The target is a bacterial protein with an NADPH-dependent FMN reductase-like domain.

Its sequence is: MNIAIISASTRLGRQTHKAALGLQNYLQQFEHLQPVLVDLLEYKIPLFEETLSRHPDPADTLRELGALLGRADAMLFVTPEYNGSYSPALKNAVDHFNKPEFARKAIGIVTVTTGAMGGVRAGLALQHLILALFAYPTPQMLLVPGVQTKFDEAGNLLDPTFEKSIASFMKEFLWLAEAVHEKKKNEVVVK

The site combines a nonpolar surface, formed by A116 and M117 in a loop, V120 and L124 in a helix, and L143 and P145 in a strand, with accessible backbone at Q140 and M141. Charged residues, among them E81, R121, K150 and K164, complete it.

The binder is a 64-residue minibinder with the starting sequence: SRFPYTSEDELDIGRDILQGFFDALGNDFDREEVVLALVAQGMNLVDAQEFLAEFREEYNRRHQ

Computed backbone of the complex, before any changes:
């Protein structure tokens, strides 16, 4: 099962990427899962002018990202909380795509702060975005307060007490993602 | 159980969340947002409200 992990911060001195790497490391322990990191800093996505499917001459990077998202069976959106919401990089990236990339997929919400609050407002806002993409947000989110105390630069877990939060979130996310994946595998084409 | 709709693991997660909030902000936080954060991470709403009230009393007693 392919899982795209969207690391949605492009800010100088970004901390969110540590959490995205940490979740990739966690998922790699499961042989049936293929986590793929999508670092929005590396993709250099232009400010939205048109969707991939309608653009007369789309950039190769957008075609590559669209193919990666289309192949993903489930996704994690890993975003900082900026001004009570998810990142502008995340909004800009998803606006380039349509139902083929997102519809009927489980999408887990992970929000990241350096402070104590963990980003619940960004998480609530992100539920609305995920529903607008015709995808399935998991009811349980992962809030990552004090991310600099939770993960190092390579995504290694620094705080062993946080592992319970990760495991609890992943149990619910993977339950939905595997159910959707199994349903799609067994789907009968009606002529 | 004091929290009939919340597992022991969820209570442990909730304690870590609240310890972080109180250590950073004291009692100066939006109660509704903190309850929503507990619920977002798996705690039942009624248990989250009661758990916050109990934790706050204990925290304030320790820091008098």
């Amino acid at each position: 099962m392919n899982i795209a992990i969207i690391s949605a911060s492009t800010r100088l001195g970004r901390q969110t990427h540590k959490a995205a790497l940490g979740l990739q490391n966690y998922l790699q322990q499961f042989e049936h899962l293929q986590p793929v990191l999508v670092d929005l800093l590396e993709y250099k996505i232009p400010l939205f002018e048109e969707t991939l499917s309608r653009h007369p001459d789309p950039a190769d990077t957008l075609r590559e990202l669209g193919a990666l998202l289309g192949r993903a069976d489930a996704m994690l959106f890993v975003t900082p909380e900026y001004n009570g919401s998810y990142s502008p990089a995340l909004k800009n990236a998803v606006d380039h795509f349509n139902k083929p990339e997102f519809a009927r997929k489980a999408i887990g919400i992970v929000t990241v702060t350096t402070g104590a609050m963990g980003g619940v407002r960004a998480g609530l806002a992100l539920q609305h975005l995920i529903l607008a993409l015709f995808a399935y947000p998991t009811p349980q989110m992962l809030l990552v307060p004090g991310v600099q105390t939770k993960f190092d630069e390579a995504g290694n877990l620094l705080d062993p007490t946080f592992e319970k939060s990760i495991a609890s979130f992943m149990k619910e996310f993977l339950w939905l993602a595997e159910a959707v994946h199994e349903k799609k595998k067994n789907e009968v084409v009606v002529k | 159980s004091r929290f009939p709709y919340t597992s022991e693991d969820e209570l442990d997660i909730g304690r870590d969340i609240l310890q972080g909030f109180f250590d950073a902000l004291g009692n100066d936080f939006d109660r509704e947002e903190v309850v929503l954060a507990l619920v977002a991470q798996g705690m039942n709403l009624v248990d989250a409200q009661e758990f916050l009230a109990e934790f706050r009393e204990e925290y304030n007693r320790r820091h008098q």

On its first helix, D9 and D12 form salt bridges with target K164, I13 lies against K164 and S165, and F21 covers A116 and M117. On its second helix, E33 pairs with target R121, while A40 and Q41 meet the stretch from Q140 to L143. Throughout, any residue numbered above 64 is the target's. All structures, and the effects of every sequence change, are computed rather than measured. Each variant is compared with the best design so far, called the reference.

The first variant is A40W/Q41M. Binder A40 rests on target M141, their backbones joined by a hydrogen bond, and Q41 hydrogen-bonds to Q140 and the backbone of L143. Against the reference, the pair is predicted to give a poorer binder. The complex cannot be modelled with confidence, so no new contacts can be described. Tryptophan may be too bulky where the backbones meet, but methionine also removes a hydrogen-bonding amide. The starting design remains the reference.

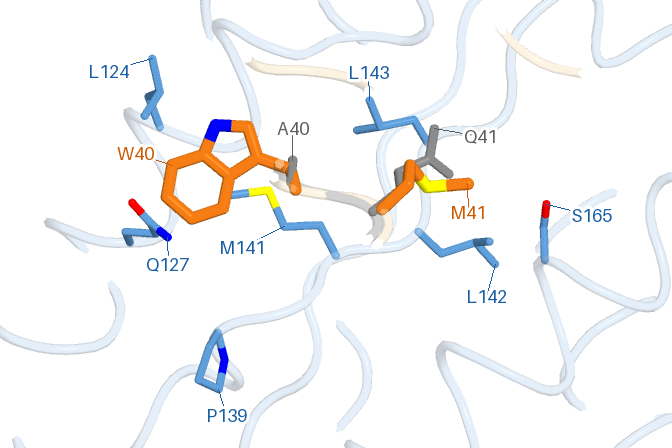
A40W/Q41M near target M141, L142 and L143, with old side chains in gray, new ones in orange and target residues in blue. Throughout, dashed lines are the polar contacts of just the one model drawn; a bond that most other predictions lack is treated as absent in the text.

I17F alters a residue of the binder's first helix that has no consistent contact with the target. With this substitution, the reference is expected to be far outperformed. F17 lies against target M117 and P145, suggesting that the ring reaches nonpolar surface that the shorter, branched isoleucine leaves uncovered. This variant becomes the reference.

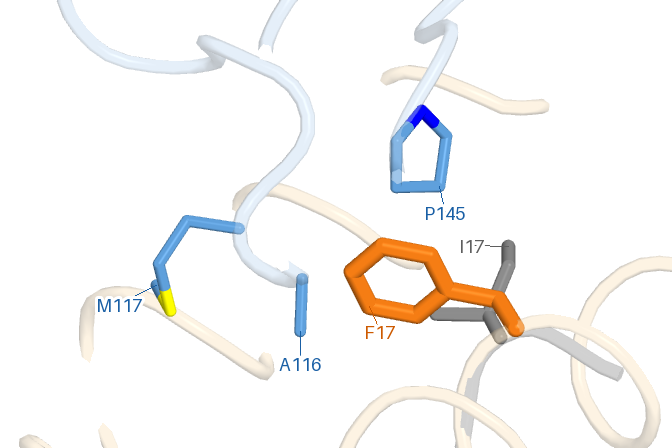
I17F beside target A116, M117 and P145.

E10K/F17Y reverses the charge of binder E10, which has no regular partner on the target, and adds a hydroxyl to the ring lying on M117 and P145. In predicted binding, the variant stands above the reference. Y17 keeps the ring's contacts and hydrogen-bonds to the backbone of target M117, while K10 only grazes Q140, S168 and E172. Binder D9 loses its salt bridge, and F21 its contact with A116. The new hydrogen bond is a plausible source of the gain, although the substitutions are not tested apart. Both are carried forward.

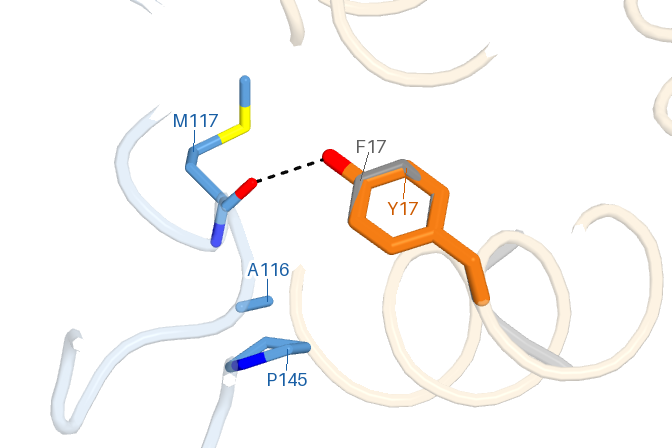
F17Y beside target A116, M117 and P145.

The next change is L25I/V34Y. Binder L25 sits against target A116 and M117, and V34 brushes M117. The predicted outcome is a large decline in binding, with no reliable placement of the binder. A side chain branched closer to the backbone at position 25, or a large ring at 34, could disturb the fit around M117. Neither is kept.

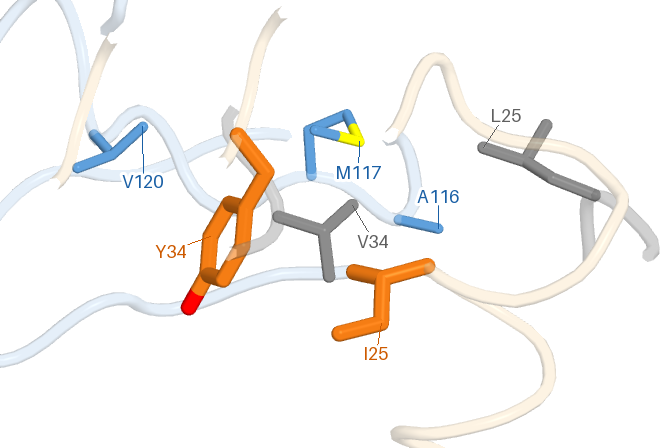
L25I/V34Y laid onto the reference pose, with target A116, M117 and V120.

G20E/F21V replaces binder G20, which hardly reaches target A116, and F21, which rests on M117. Compared with the reference, the result is predicted to be a better binder. E20 lies along target P145 and forms a salt bridge with K150, and V21 still touches M117. Binder F29 and V34 now settle against M117 and L36 against V120, while L25 leaves A116. The gain may come from the new charge pair, from closer seating allowed by the smaller valine, or from both. This variant is the new reference.

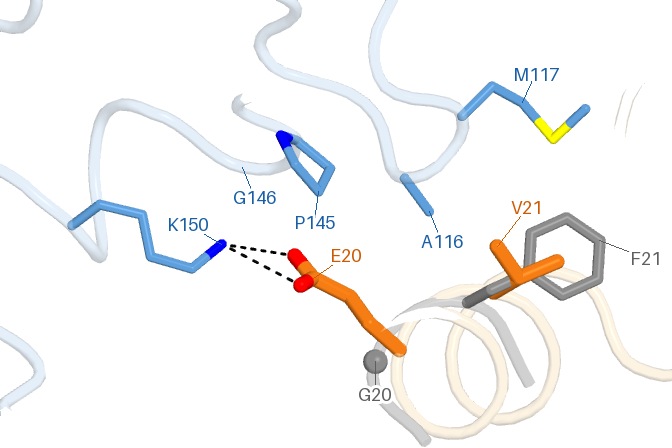
G20E/F21V with target A116, M117, P145 and K150.

I13Y/E33V involves both helices. Binder I13 contacts target K164 and S165, while E33 lies across M117 and V120 and pairs with R121, close to the like charge of E81. If these substitutions are made, the reference is expected to remain by far the better binder. V33 retains only M117. Y13 meets L142 and S165 and hydrogen-bonds to the backbone of L143, and binder D9 and K10 gain polar links to S168 and E172. These additions apparently cannot offset the lost R121 salt bridge, the strain of fitting a ring at position 13, or both.

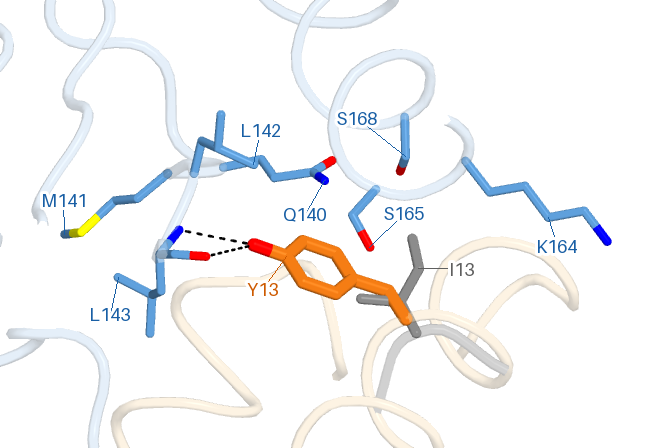
I13Y among target L142, L143, K164 and S165.

K10Y/I13Y again replaces the isoleucine on target K164 and S165, together with binder K10, which skims Q140, S168 and E172. Its predicted standing is far below the reference. Y10 finds no stable contact, while Y13 touches K164, S165 and S168 and hydrogen-bonds to S168. The contacts alone do not explain the decline. I13Y is common to this variant and the previous one, which casts suspicion on it without isolating it.

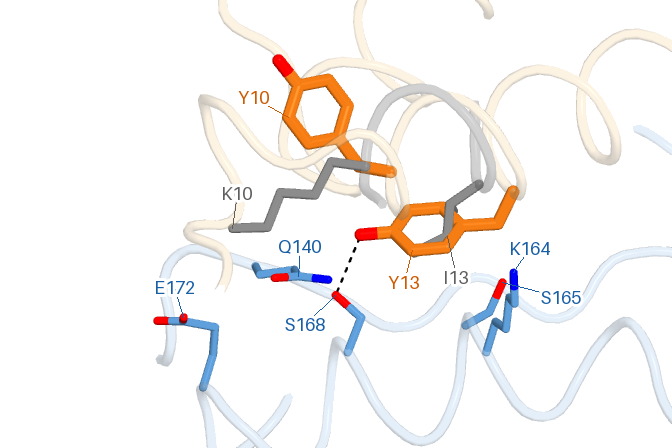
K10Y/I13Y with target Q140, K164, S165, S168 and E172.

In D9N/L25Y, the binder exchanges an aspartate in slight contact with target S168 and a leucine lying on M117. The computed outcome is essentially no change in binding. N9 grazes K164 and S168, and Y25 covers A116 and M117 and hydrogen-bonds to the backbone of A116. Binder D12 and E20 also gain contact with K164 and A116, respectively. The new interactions may only repay the cost of displacing water from polar groups. The reference stays.

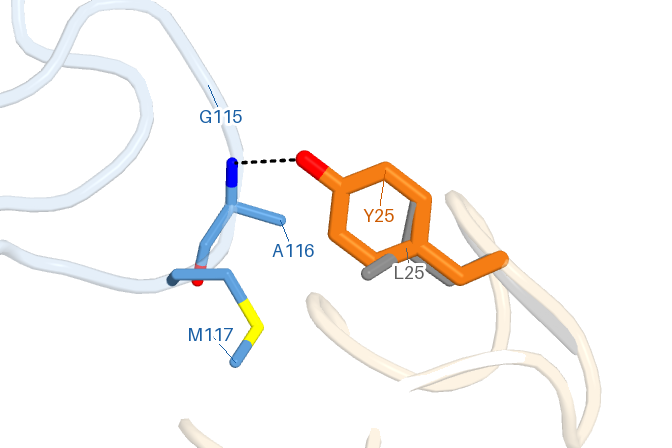
L25Y beside target G115, A116 and M117.

Y17L removes the binder ring that spans target M117 and P145 and hydrogen-bonds to the backbone of M117. Against the reference, it is predicted to leave a poorer binder. L17 makes only glancing contact with A116 and P145, and a hydrogen bond regained between binder Q41 and the backbone of L143 does not compensate. Like the original isoleucine, leucine is nonpolar but seems to lack the reach and broad face of an aromatic ring.

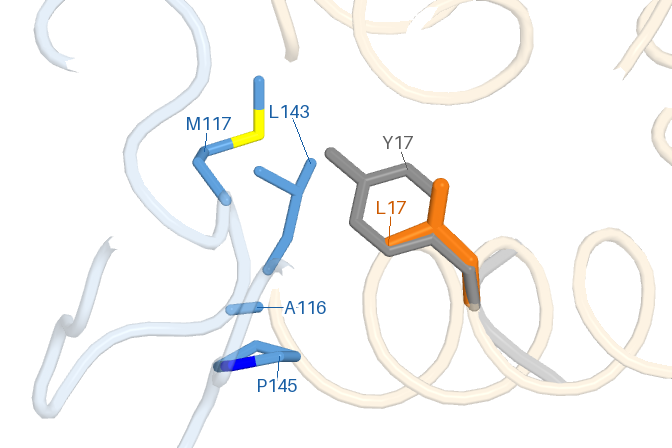
Y17L with target A116, M117, L143 and P145.

D12W/E20W replaces two binder acids: D12, by now only just touching target K164, and E20, the partner of P145 and K150. With this pair in place, the reference is expected to stay the better binder. W12 lies on T161 and K164, and W20 covers A116, P145 and G146, with a hydrogen bond to the backbone of A116. However, the K150 salt bridge disappears, and target K164 loses both its salt bridge with binder D16 and its contact with I13. Added surface seems a poor exchange for these charge pairs.

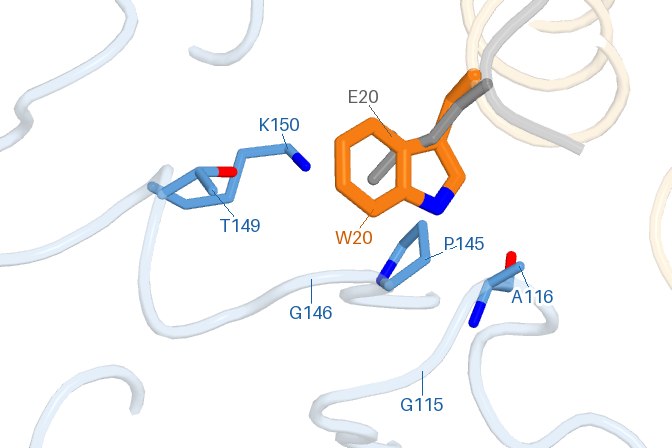
E20W with target A116, P145, G146 and K150.

D16I/V34E takes the charge from binder D16, which lies against target K164 and pairs with it, and introduces one at V34, which touches M117. The variant is predicted to underperform the reference by a wide margin, and its bound arrangement is uncertain. Breaking a salt bridge and pressing a carboxylate against methionine could each be costly.

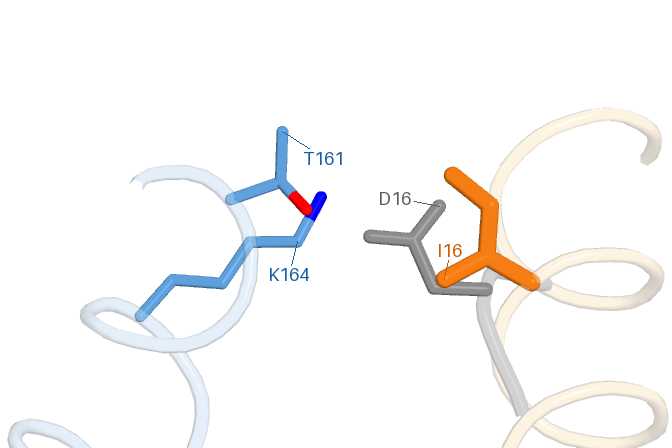
D16I laid onto the reference pose, with target T161 and K164.

A single change, F29W, enlarges a binder loop residue that rests on target M117. Predicted binding is about the same. W29 also rests on M117 and finds no further partner, so the extra ring area seems to go unused. The reference keeps phenylalanine.

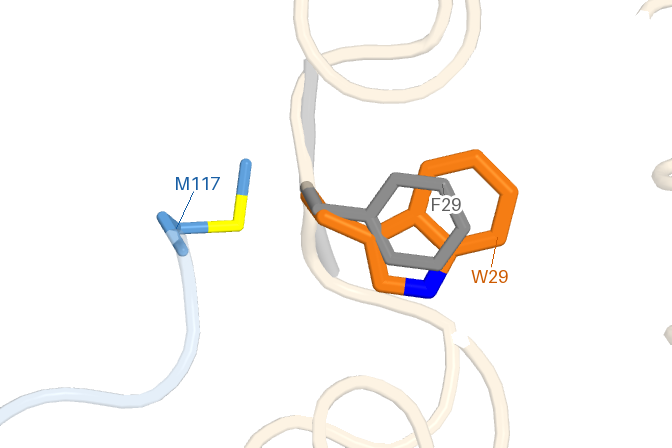
F29W beside target M117.

E33K/A40K puts lysines at binder E33, the partner of target R121, and at A40, which bonds to the backbone of M141. Relative to the reference, this is predicted to make a far poorer binder, and no dependable complex emerges. K33 might suit nearby E81 but would probably repel R121, while K40 could crowd the meeting of the backbones. Their effects cannot be separated.

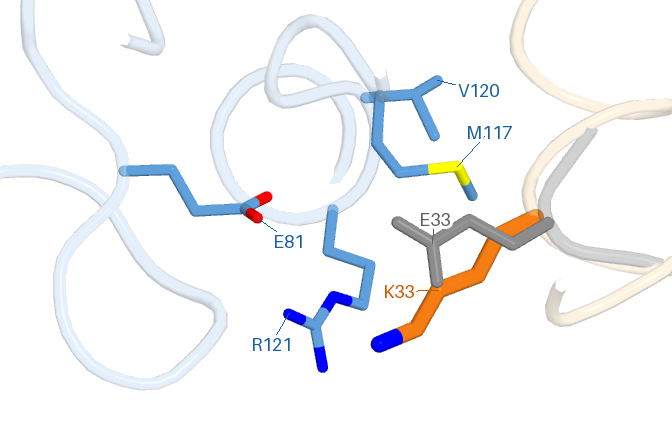
E33K laid onto the reference pose, with target E81, M117, V120 and R121.

E20M/Q41L makes two binder positions nonpolar. E20 contacts target P145 and K150, while Q41 lies on L143 and has a backbone hydrogen bond to Q140. If both substitutions go ahead, the reference is expected to be much the better binder. M20 and L41 preserve the contacts with P145 and L143, but the Q140 hydrogen bond and the K150 salt bridge vanish, as does the bridge between binder D16 and target K164. These polar losses are the likely cause.

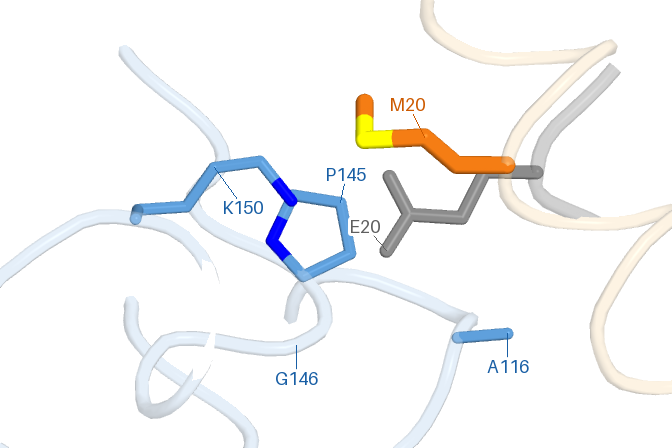
E20M with target A116, P145, G146 and K150.

L36I swaps the binder leucine on target V120 for its isomer. In predicted standing, it roughly matches the reference. I36 touches L124 as well as V120, but either aliphatic shape appears adequate here, and leucine is retained.

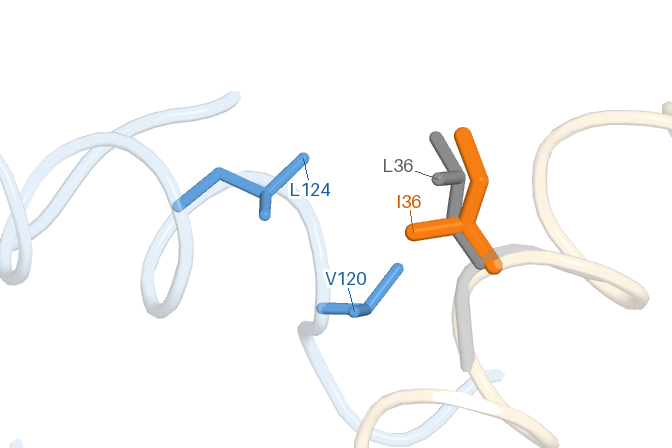
L36I beside target V120 and L124.

Q41L is now made alone, at the binder residue that meets target Q140 and L143. The modelled outcome is no appreciable change in binding, and the reference stays. L41 keeps both the backbone hydrogen bond and the L143 contact, while binder K10 gains contact with Q140 and L36 loses V120. The glutamine amide therefore seems dispensable, which points to E20M, alone or in combination, as the liability in E20M/Q41L.

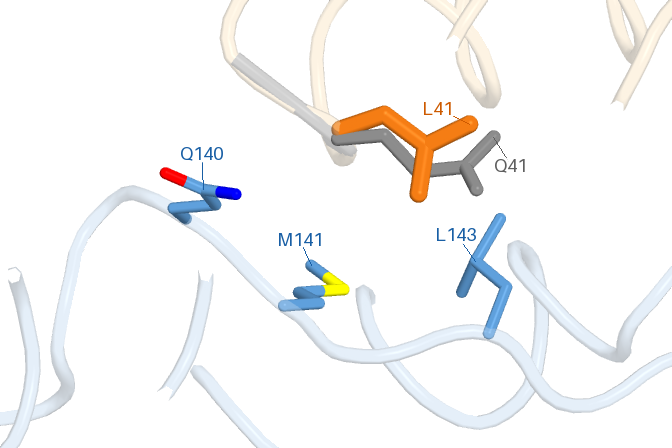
Q41L with target Q140, M141 and L143.

The best design overall carries E10K/I17Y/G20E/F21V and is predicted, with a confidently modelled interface, to bind far better than the start.

Its sequence is: SRFPYTSEDKLDIGRDYLQEVFDALGNDFDREEVVLALVAQGMNLVDAQEFLAEFREEYNRRHQ

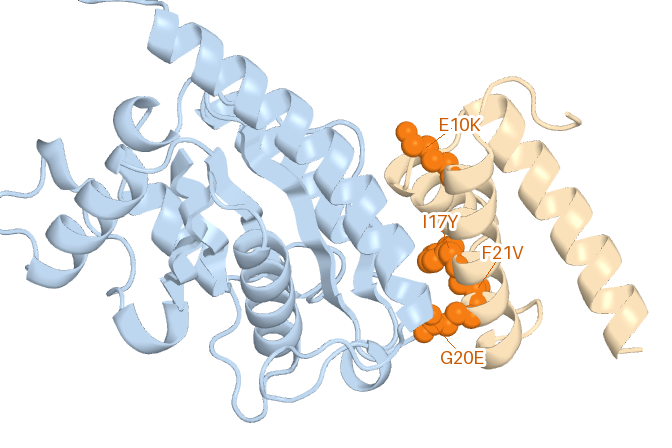
The whole final complex, with the target in pale blue, the binder in pale orange and side chains that differ from the start as orange spheres.

The predictions favor a binder that surrounds target M117 with nonpolar side chains and meets the nearby positive charges with acids. The clearest preference is an aromatic ring at binder position 17, spanning M117 and P145, where tyrosine can also bond to the target backbone. Binder V21, L25, F29 and V34 complete the enclosure, and L36 and A37 cover V120. Acids at positions 16, 20 and 33 pair with target K164, K150 and R121, respectively. Binder I13 lies against K164 and S165, and a small residue at 40 sits backbone to backbone with M141.

Tryptophan at 29, isoleucine at 36, leucine at 41 and the pair D9N/L25Y are tolerated without predicted benefit. The predictions disfavor leucine or isoleucine at 17. On the less direct evidence of paired substitutions, they also argue against removing any of the three acids, or placing tyrosine at 13, a large side chain at 40, or bulk or charge at 34.